# Mutating a minibinder against an Fe/B12 periplasmic-binding domain-containing protein

The target was an Fe/B12 periplasmic-binding domain-containing protein, or possibly one domain of it.

Target sequence: MSFLNDLFIGLDATKRDDLQERLDIVEHKIKFMDKMPVALLDVNNNPSYLLTEEIALAGGMIESDVMNAAFIIYYQPGKMLTDLMREVPSVLDSDWQAVKNNRIILLNDDVNRERSAENAVSLIEDMAEMLHPGSFIFGHEGDKWIRFGA

Starting binder sequence: MRRERSENILNIRFNYKLDGNDIEVKLRAYRERPTGGWKIYDVTVRYPDGDDDEPADEEDARKLLKELLS

A model of the two together, with the target as the first chain:
């Protein structure tokens, strides 16, 4: 919340109202759902905390133990989706609930290349879709992120 | 003794946007042991009209296959 307020300073009122309405739609759809434990990992399965606030606004909660995660998001600065497609299969563990349940997500780095209000809201929307299958469609699956499925 | 083929074969499907085309990508990976790492051995693509294993643009799909199998 507070980091978004800083990004919203200086926007014209129409843009700010648009972005706030988009965030409100996400919040209203997820506010009665339990927080989803999410492991955010690099390609060596090291935990990351870079996107903690975005994940929280999207209805998730960072989980540092991959064995307890409902979802795994693979994200690493400098790695594109094709890098993740190539590298991630070799580090998956079939004992992980997220692997068993087809809840492995690859997130492209260029999503976070510029920190602007629009990019932050778009990422939160995309993460809400990642963590709530069937509840949202924002149109960026396949471009900014993918879901590994069986 | 029954061992599921899926335990040593990993089938991965995902939607991907490649040069203006929405494609479905299928990866197949194998491992020698349940504790081993997966190795990709096959990649196929499918375009939206439902033609299996036929990319909308063969050059772009071939580049993707080379990248993922290398």

Every structure and binding outcome here was predicted by modelling, not measured.

## Step 1

The first mutations were p.Phe14Tyr/p.Tyr16His/p.Lys17Arg, all in the binder's first strand. Phe14 had rested against target Met85, Ile146 and Phe148, and Tyr16 against Met85. Lys17 had hydrogen-bonded to the backbones of target Gly139 and Gly142 and touched Asp143.

Predicted binding was much weaker, so the starting design was kept. The variant could not be placed reliably on the target. Both rings had become more polar, which may have suited this hydrophobic patch poorly.

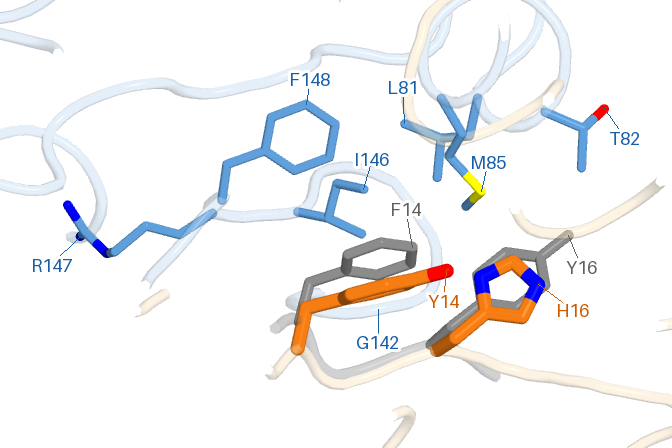
p.Phe14Tyr/p.Tyr16His overlaid on the earlier pose near target Met85, Ile146 and Phe148, with old side chains gray, new ones orange and target residues blue. In every panel, a dashed line is a polar contact in that particular model; some don't hold up in repeat predictions, and the text doesn't count them.

## Step 2

Next came p.Leu10Phe/p.Arg31Lys/p.Leu64Ile. The original binder residues had only grazed target Leu92, Ser94 and Thr82, respectively.

This set was predicted to be very harmful and was dropped. No dependable binding arrangement emerged. Such light contacts did not explain the loss, though altered side-chain shapes might have disturbed the binder's own packing.

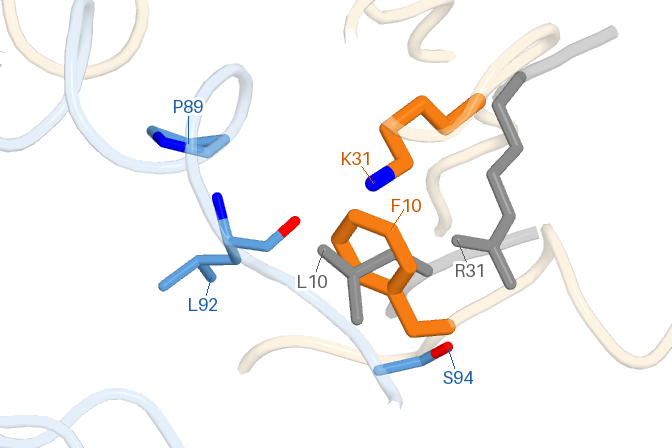
p.Leu10Phe/p.Arg31Lys overlaid on the earlier pose, with target Pro89, Leu92 and Ser94.

## Step 3

In p.Gly37Arg/p.Lys66Asp, one mutation replaced a third-strand glycine that brushed target Ser90. The other reversed the charge of a helix residue with no lasting target contact.

Predicted affinity was far lower, and the starting design stayed. The modelled complex was too uncertain to show which mutation was responsible.

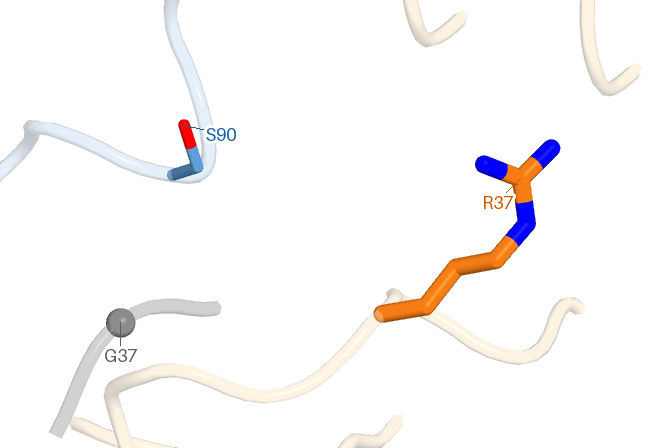
p.Gly37Arg overlaid on the earlier pose beside target Ser90.

## Step 4

The pair p.Glu7Pro/p.Pro48Leu changed two binder loop residues, neither in steady contact with the target.

It was predicted to boost binding, and both mutations were carried forward in the best design so far. The new residues made no steady target contact either, so direct interactions did not explain the gain. Proline restricts the backbone, and adding one while removing another may have changed the loops' preferred shapes.

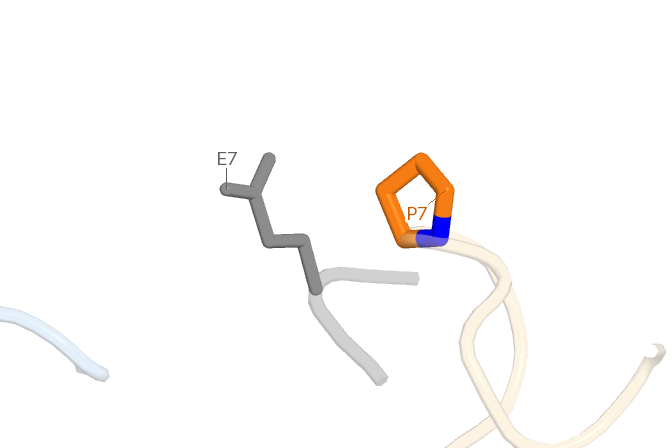
p.Glu7Pro, with no target residue near enough to draw.

## Step 5

This step introduced p.Phe14Tyr/p.Lys17Arg/p.Trp38Asn. Binder Phe14 had covered target Met85, Ile146 and Phe148, Lys17 had met Gly142 and Asp143, and Trp38 had lain against Pro89 and Ser90.

Predicted binding was weaker than for the best design so far, and the set was discarded. Tyr14 kept the same neighbours, Arg17 added a hydrogen bond to the target backbone at Gly139, and Asn38 bonded to it at Pro89, Ser90 and Leu92. Binder Glu67, however, lost target Thr82 and Arg86. That loss, or the cost of burying tyrosine's hydroxyl, may have outweighed the new bonds.

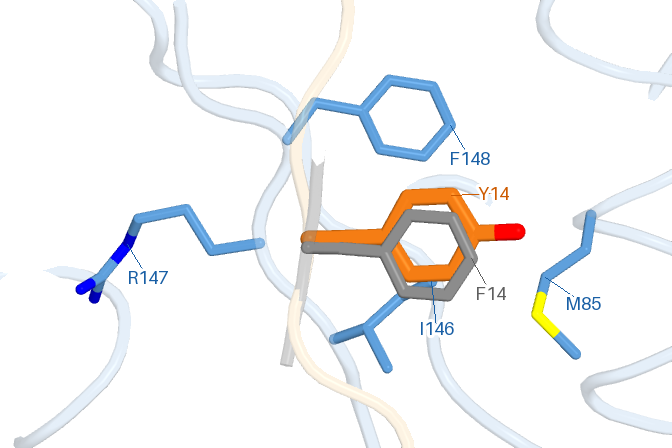
p.Phe14Tyr among target Met85, Ile146, Arg147 and Phe148.

## Step 6

With p.Tyr16His/p.Lys17Arg, the binder exchanged a ring that leaned on target Met85 and a lysine that touched Asp143 and paired its backbone with Gly142.

The pair was predicted to diminish binding sharply and was not kept. No trustworthy placement was found. Arginine preserved the positive charge, so the smaller, more polar histidine seemed the likelier cause.

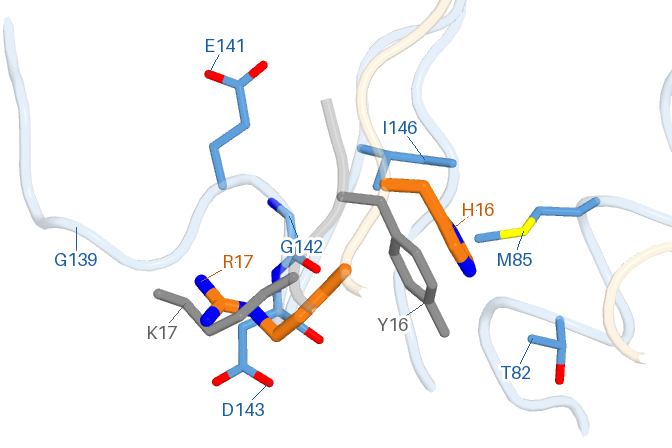
p.Tyr16His/p.Lys17Arg overlaid on the earlier pose near target Met85, Gly142 and Asp143.

## Step 7

The next pair was p.Tyr16His/p.Glu67Ala. Binder Tyr16 had contacted target Met85, while Glu67, in the helix, had hydrogen-bonded to Thr82 and made a backbone hydrogen bond with Arg86.

Predicted affinity fell steeply, leaving the best design so far unchanged. The new contacts could not be established. Histidine remained a suspect, but alanine also removed a side chain able to bond with Thr82.

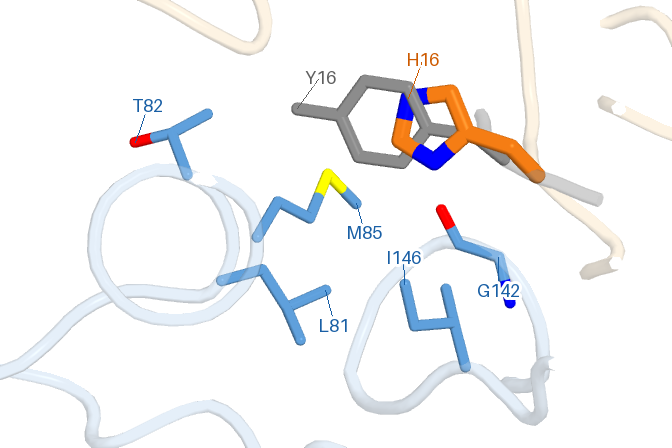
p.Tyr16His near target Leu81, Thr82 and Met85.

## Step 8

Both mutations in p.Asn11Arg/p.Phe14Tyr lay in the first strand. Asn11 had skimmed target Gly149 and Ala150, and Phe14 had sat on Met85, Ile146 and Phe148.

The combination was predicted to be very harmful and was set aside. Both new residues kept those contacts, but binder Trp38 lost target Pro89, and Glu67 lost its hydrogen bond to Thr82. The added hydroxyl or the longer arginine may have shifted how the binder sat.

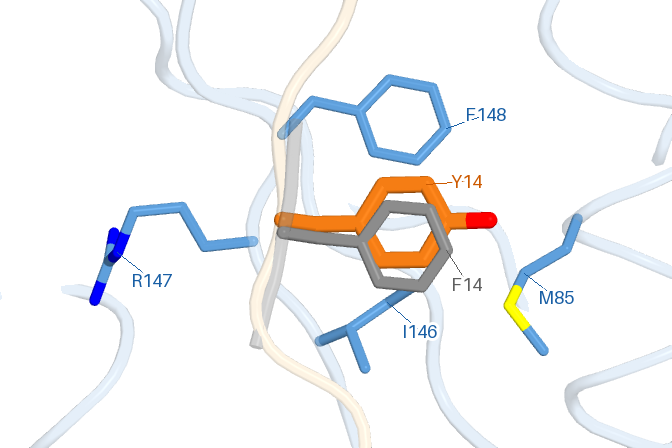
p.Phe14Tyr beside target Met85, Ile146 and Phe148.

## Step 9

Toward the binder's C terminus, p.Leu64Ile/p.Ser70Ile replaced residues in glancing contact with target Thr82 and Arg86, respectively.

Predicted binding was far weaker, and neither mutation was retained. The variant's position on the target was uncertain. Isoleucine branches close to the backbone and suits helices less well than leucine, a possible factor at position 64 both here and in step 2.

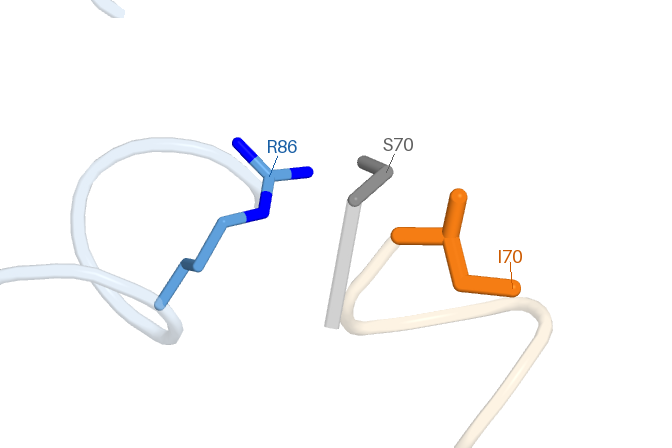
p.Ser70Ile next to target Arg86.

## Step 10

Three first-strand residues changed in p.Leu10Val/p.Asn11Leu/p.Asn15Glu. All had touched the target lightly: Leu10 at Pro89, Asn11 at Gly149 and Ala150, and Asn15 at Glu141, Gly142 and Ile146.

The set was predicted to diminish binding greatly and was dropped. No reliable complex was obtained, so repulsion between binder Glu15 and target Glu141 remained only a plausible guess.

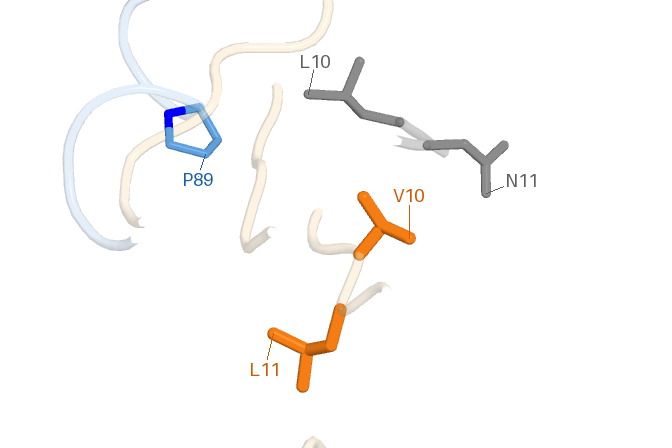
p.Leu10Val/p.Asn11Leu overlaid on the earlier pose near target Pro89.

## Step 11

The third strand received p.Trp38Tyr/p.Ile40Glu. Trp38 had pressed against target Pro89 and Ser90, while Ile40 had just reached Met85, Arg86 and Pro89.

The pair was predicted to be harmless but offered no clear gain, so it was not adopted. Tyr38 kept both partners, and Glu40 had no stable contact. In the binder's helix, Leu68 and Leu69 engaged the target as Glu67 let go. Position 38 apparently did not need a ring as large as tryptophan's.

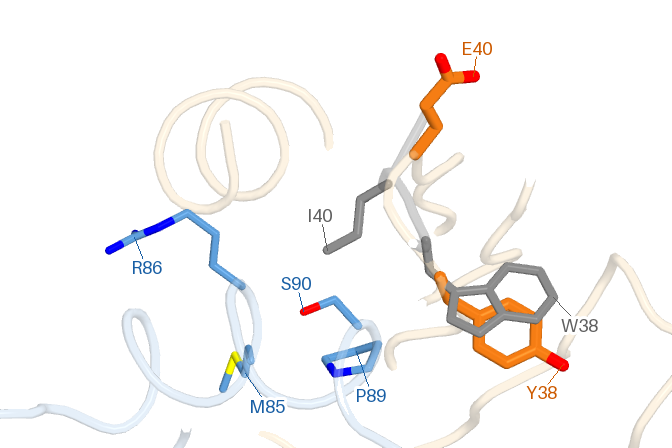
p.Trp38Tyr/p.Ile40Glu with target Met85, Arg86, Pro89 and Ser90.

## Step 12

This step combined p.Lys17Arg/p.Gly37Arg/p.Trp38Asn. Binder Lys17 had contacted target Gly142 and Asp143, Gly37 had lacked a steady partner, and Trp38 had covered Pro89 and Ser90.

Predicted affinity was higher, and all three mutations joined the best design so far. Arg17 preserved lysine's contacts, Arg37 packed against and hydrogen-bonded to target Ser90, and Asn38 bonded to the backbones of Pro89, Ser90 and Leu92. Binder Leu10 gained target Leu92, and Leu69 settled on Met85 and Arg86 as Glu67 lost its contacts.

Polar side chains probably suited the exposed polar groups around Ser90. Each mutation had earlier appeared in a set predicted to be harmful, suggesting that the accompanying residues mattered.

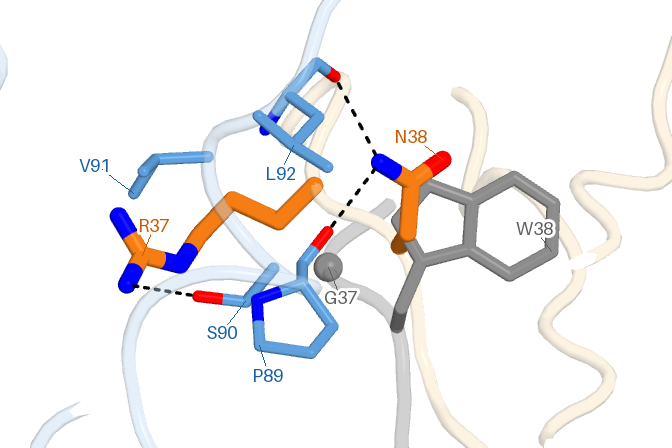
p.Gly37Arg/p.Trp38Asn beside target Pro89, Ser90, Val91 and Leu92.

## Step 13

The mutations p.Arg13Ser/p.Phe14Tyr/p.Lys63Ala followed. Binder Arg13 had paired backbone to backbone with target Gly149, and Phe14 had contacted Met85, Ile146 and Phe148. Lys63 had no regular target partner.

Predicted binding was weaker, and the set was rejected. The contacts were unchanged and offered no explanation. Still, every variant with Tyr14 had lost ground, consistent with a penalty for putting a hydroxyl among nonpolar side chains.

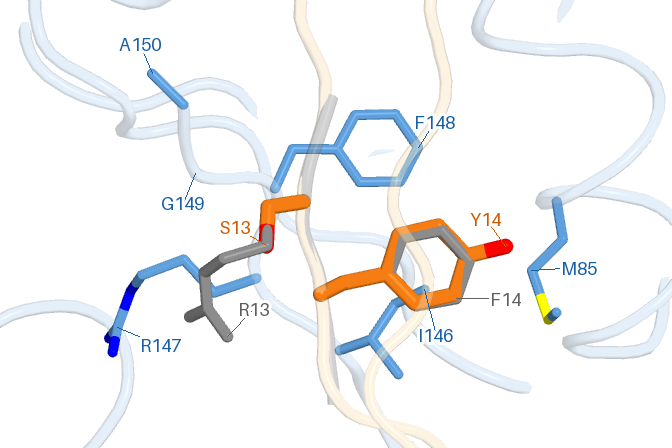
p.Arg13Ser/p.Phe14Tyr near target Met85, Ile146, Phe148 and Gly149.

## Step 14

In p.Arg13Ser/p.Tyr16His, the outgoing arginine had shared a backbone hydrogen bond with target Gly149, and the tyrosine had rested on Met85.

A large drop in affinity was predicted, and the best design so far stood. His16 still touched Met85 and bonded to the backbone of target Gly142. Binder Leu10, Leu27 and Leu68 gained packing contacts, while Arg37 and Leu69 lost theirs. The new bond may have been too little to offset a smaller ring and this rearrangement.

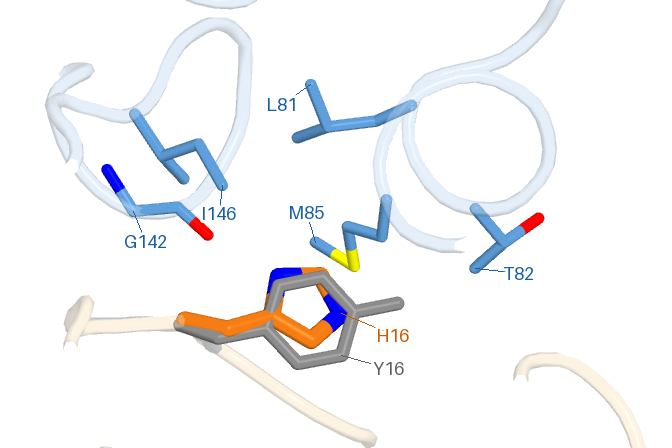
p.Tyr16His with target Met85, Gly142 and Ile146.

## Step 15

The pair p.Ile12Val/p.Arg17Glu shortened a binder side chain lying on target Pro89 and Phe148 and reversed a charge beside target Asp143.

It was predicted to be strongly harmful and was discarded. Val12 reached Phe148 but no longer Pro89, and binder Arg37 stopped packing against Ser90. Glu17 kept the backbone bond to target Gly142 but brought a negative charge close to Asp143. Lost packing and repulsion could both have contributed.

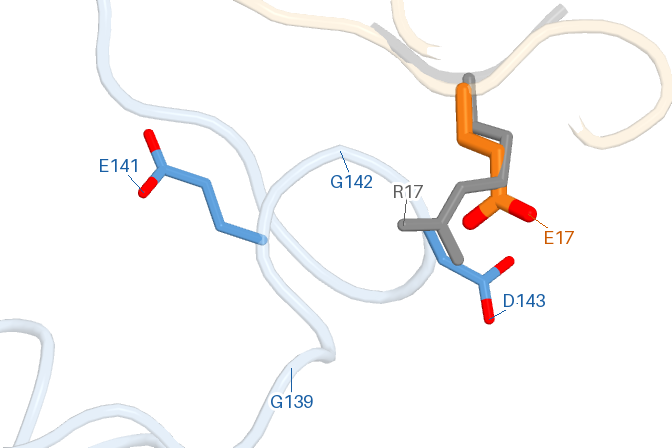
p.Arg17Glu near target Gly139, Glu141, Gly142 and Asp143.

## Step 16

The set p.Tyr16His/p.Asn21Phe/p.Leu27Met spanned two binder strands. Tyr16 had leaned on target Met85, Asn21 had made no lasting contact, and Leu27 had grazed Pro89.

Predicted affinity was lower, so these mutations were not kept. His16 touched Met85 and bonded to the Gly142 backbone, while binder Arg37 and Leu69 again lost packing. Binder Met27 and Leu68 also met target Met85, perhaps partly compensating for the smaller ring.

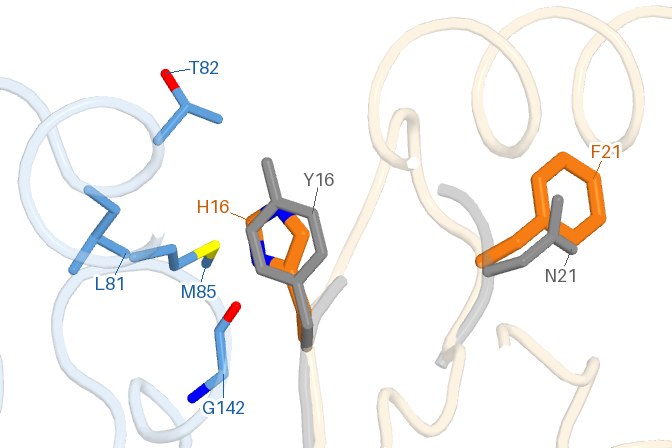
p.Tyr16His/p.Asn21Phe, with target Leu81, Thr82, Met85 and Gly142.

## The final design

The overall best design came from step 12 and carried p.Glu7Pro/p.Lys17Arg/p.Gly37Arg/p.Trp38Asn/p.Pro48Leu. Its predicted binding was much stronger than the starting design's, and its interface was modelled with confidence.

Final binder sequence: MRRERSPNILNIRFNYRLDGNDIEVKLRAYRERPTGRNKIYDVTVRYLDGDDDEPADEEDARKLLKELLS

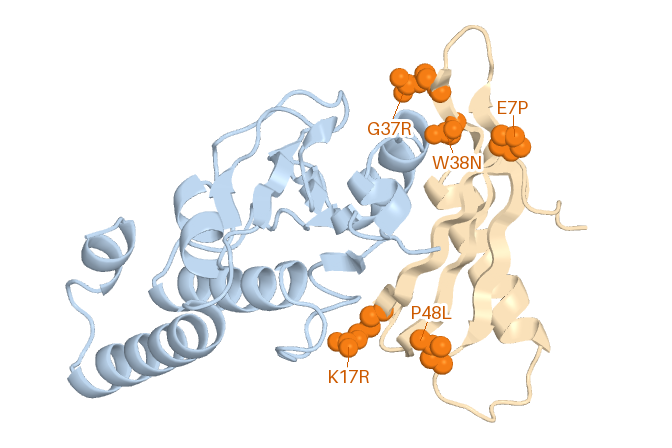
The whole final complex, with the target pale blue, the binder pale orange and side chains that differ from the start as orange spheres.

## What this target wanted from a binder

The predictions favored a first strand that hydrogen-bonded through its backbone at positions 13 and 17 to target Gly149 and Gly142. Its Ile12, Phe14 and Tyr16 supplied large, mostly nonpolar surfaces for target Met85, Pro89, Ile146 and Phe148. Binder Leu10, Ile40 and Leu69 extended that packing, and Leu68 made a backbone bond with target Arg86.

Around this core, they favored a positive side chain at binder position 17, beside target Asp143, and hydrogen-bond donors near target Ser90, as with Arg37 and Asn38. Aromatic rings were also tolerated at 38. The loop residues Pro7 and Leu48 were predicted to be helpful as a pair.

No mutation was tested alone, so the cautions rested on combinations. The predictions consistently disfavored sets containing Tyr14 or His16 and, on thinner evidence, those with Ile64 or with a shorter residue at 12 alongside an acidic one at 17.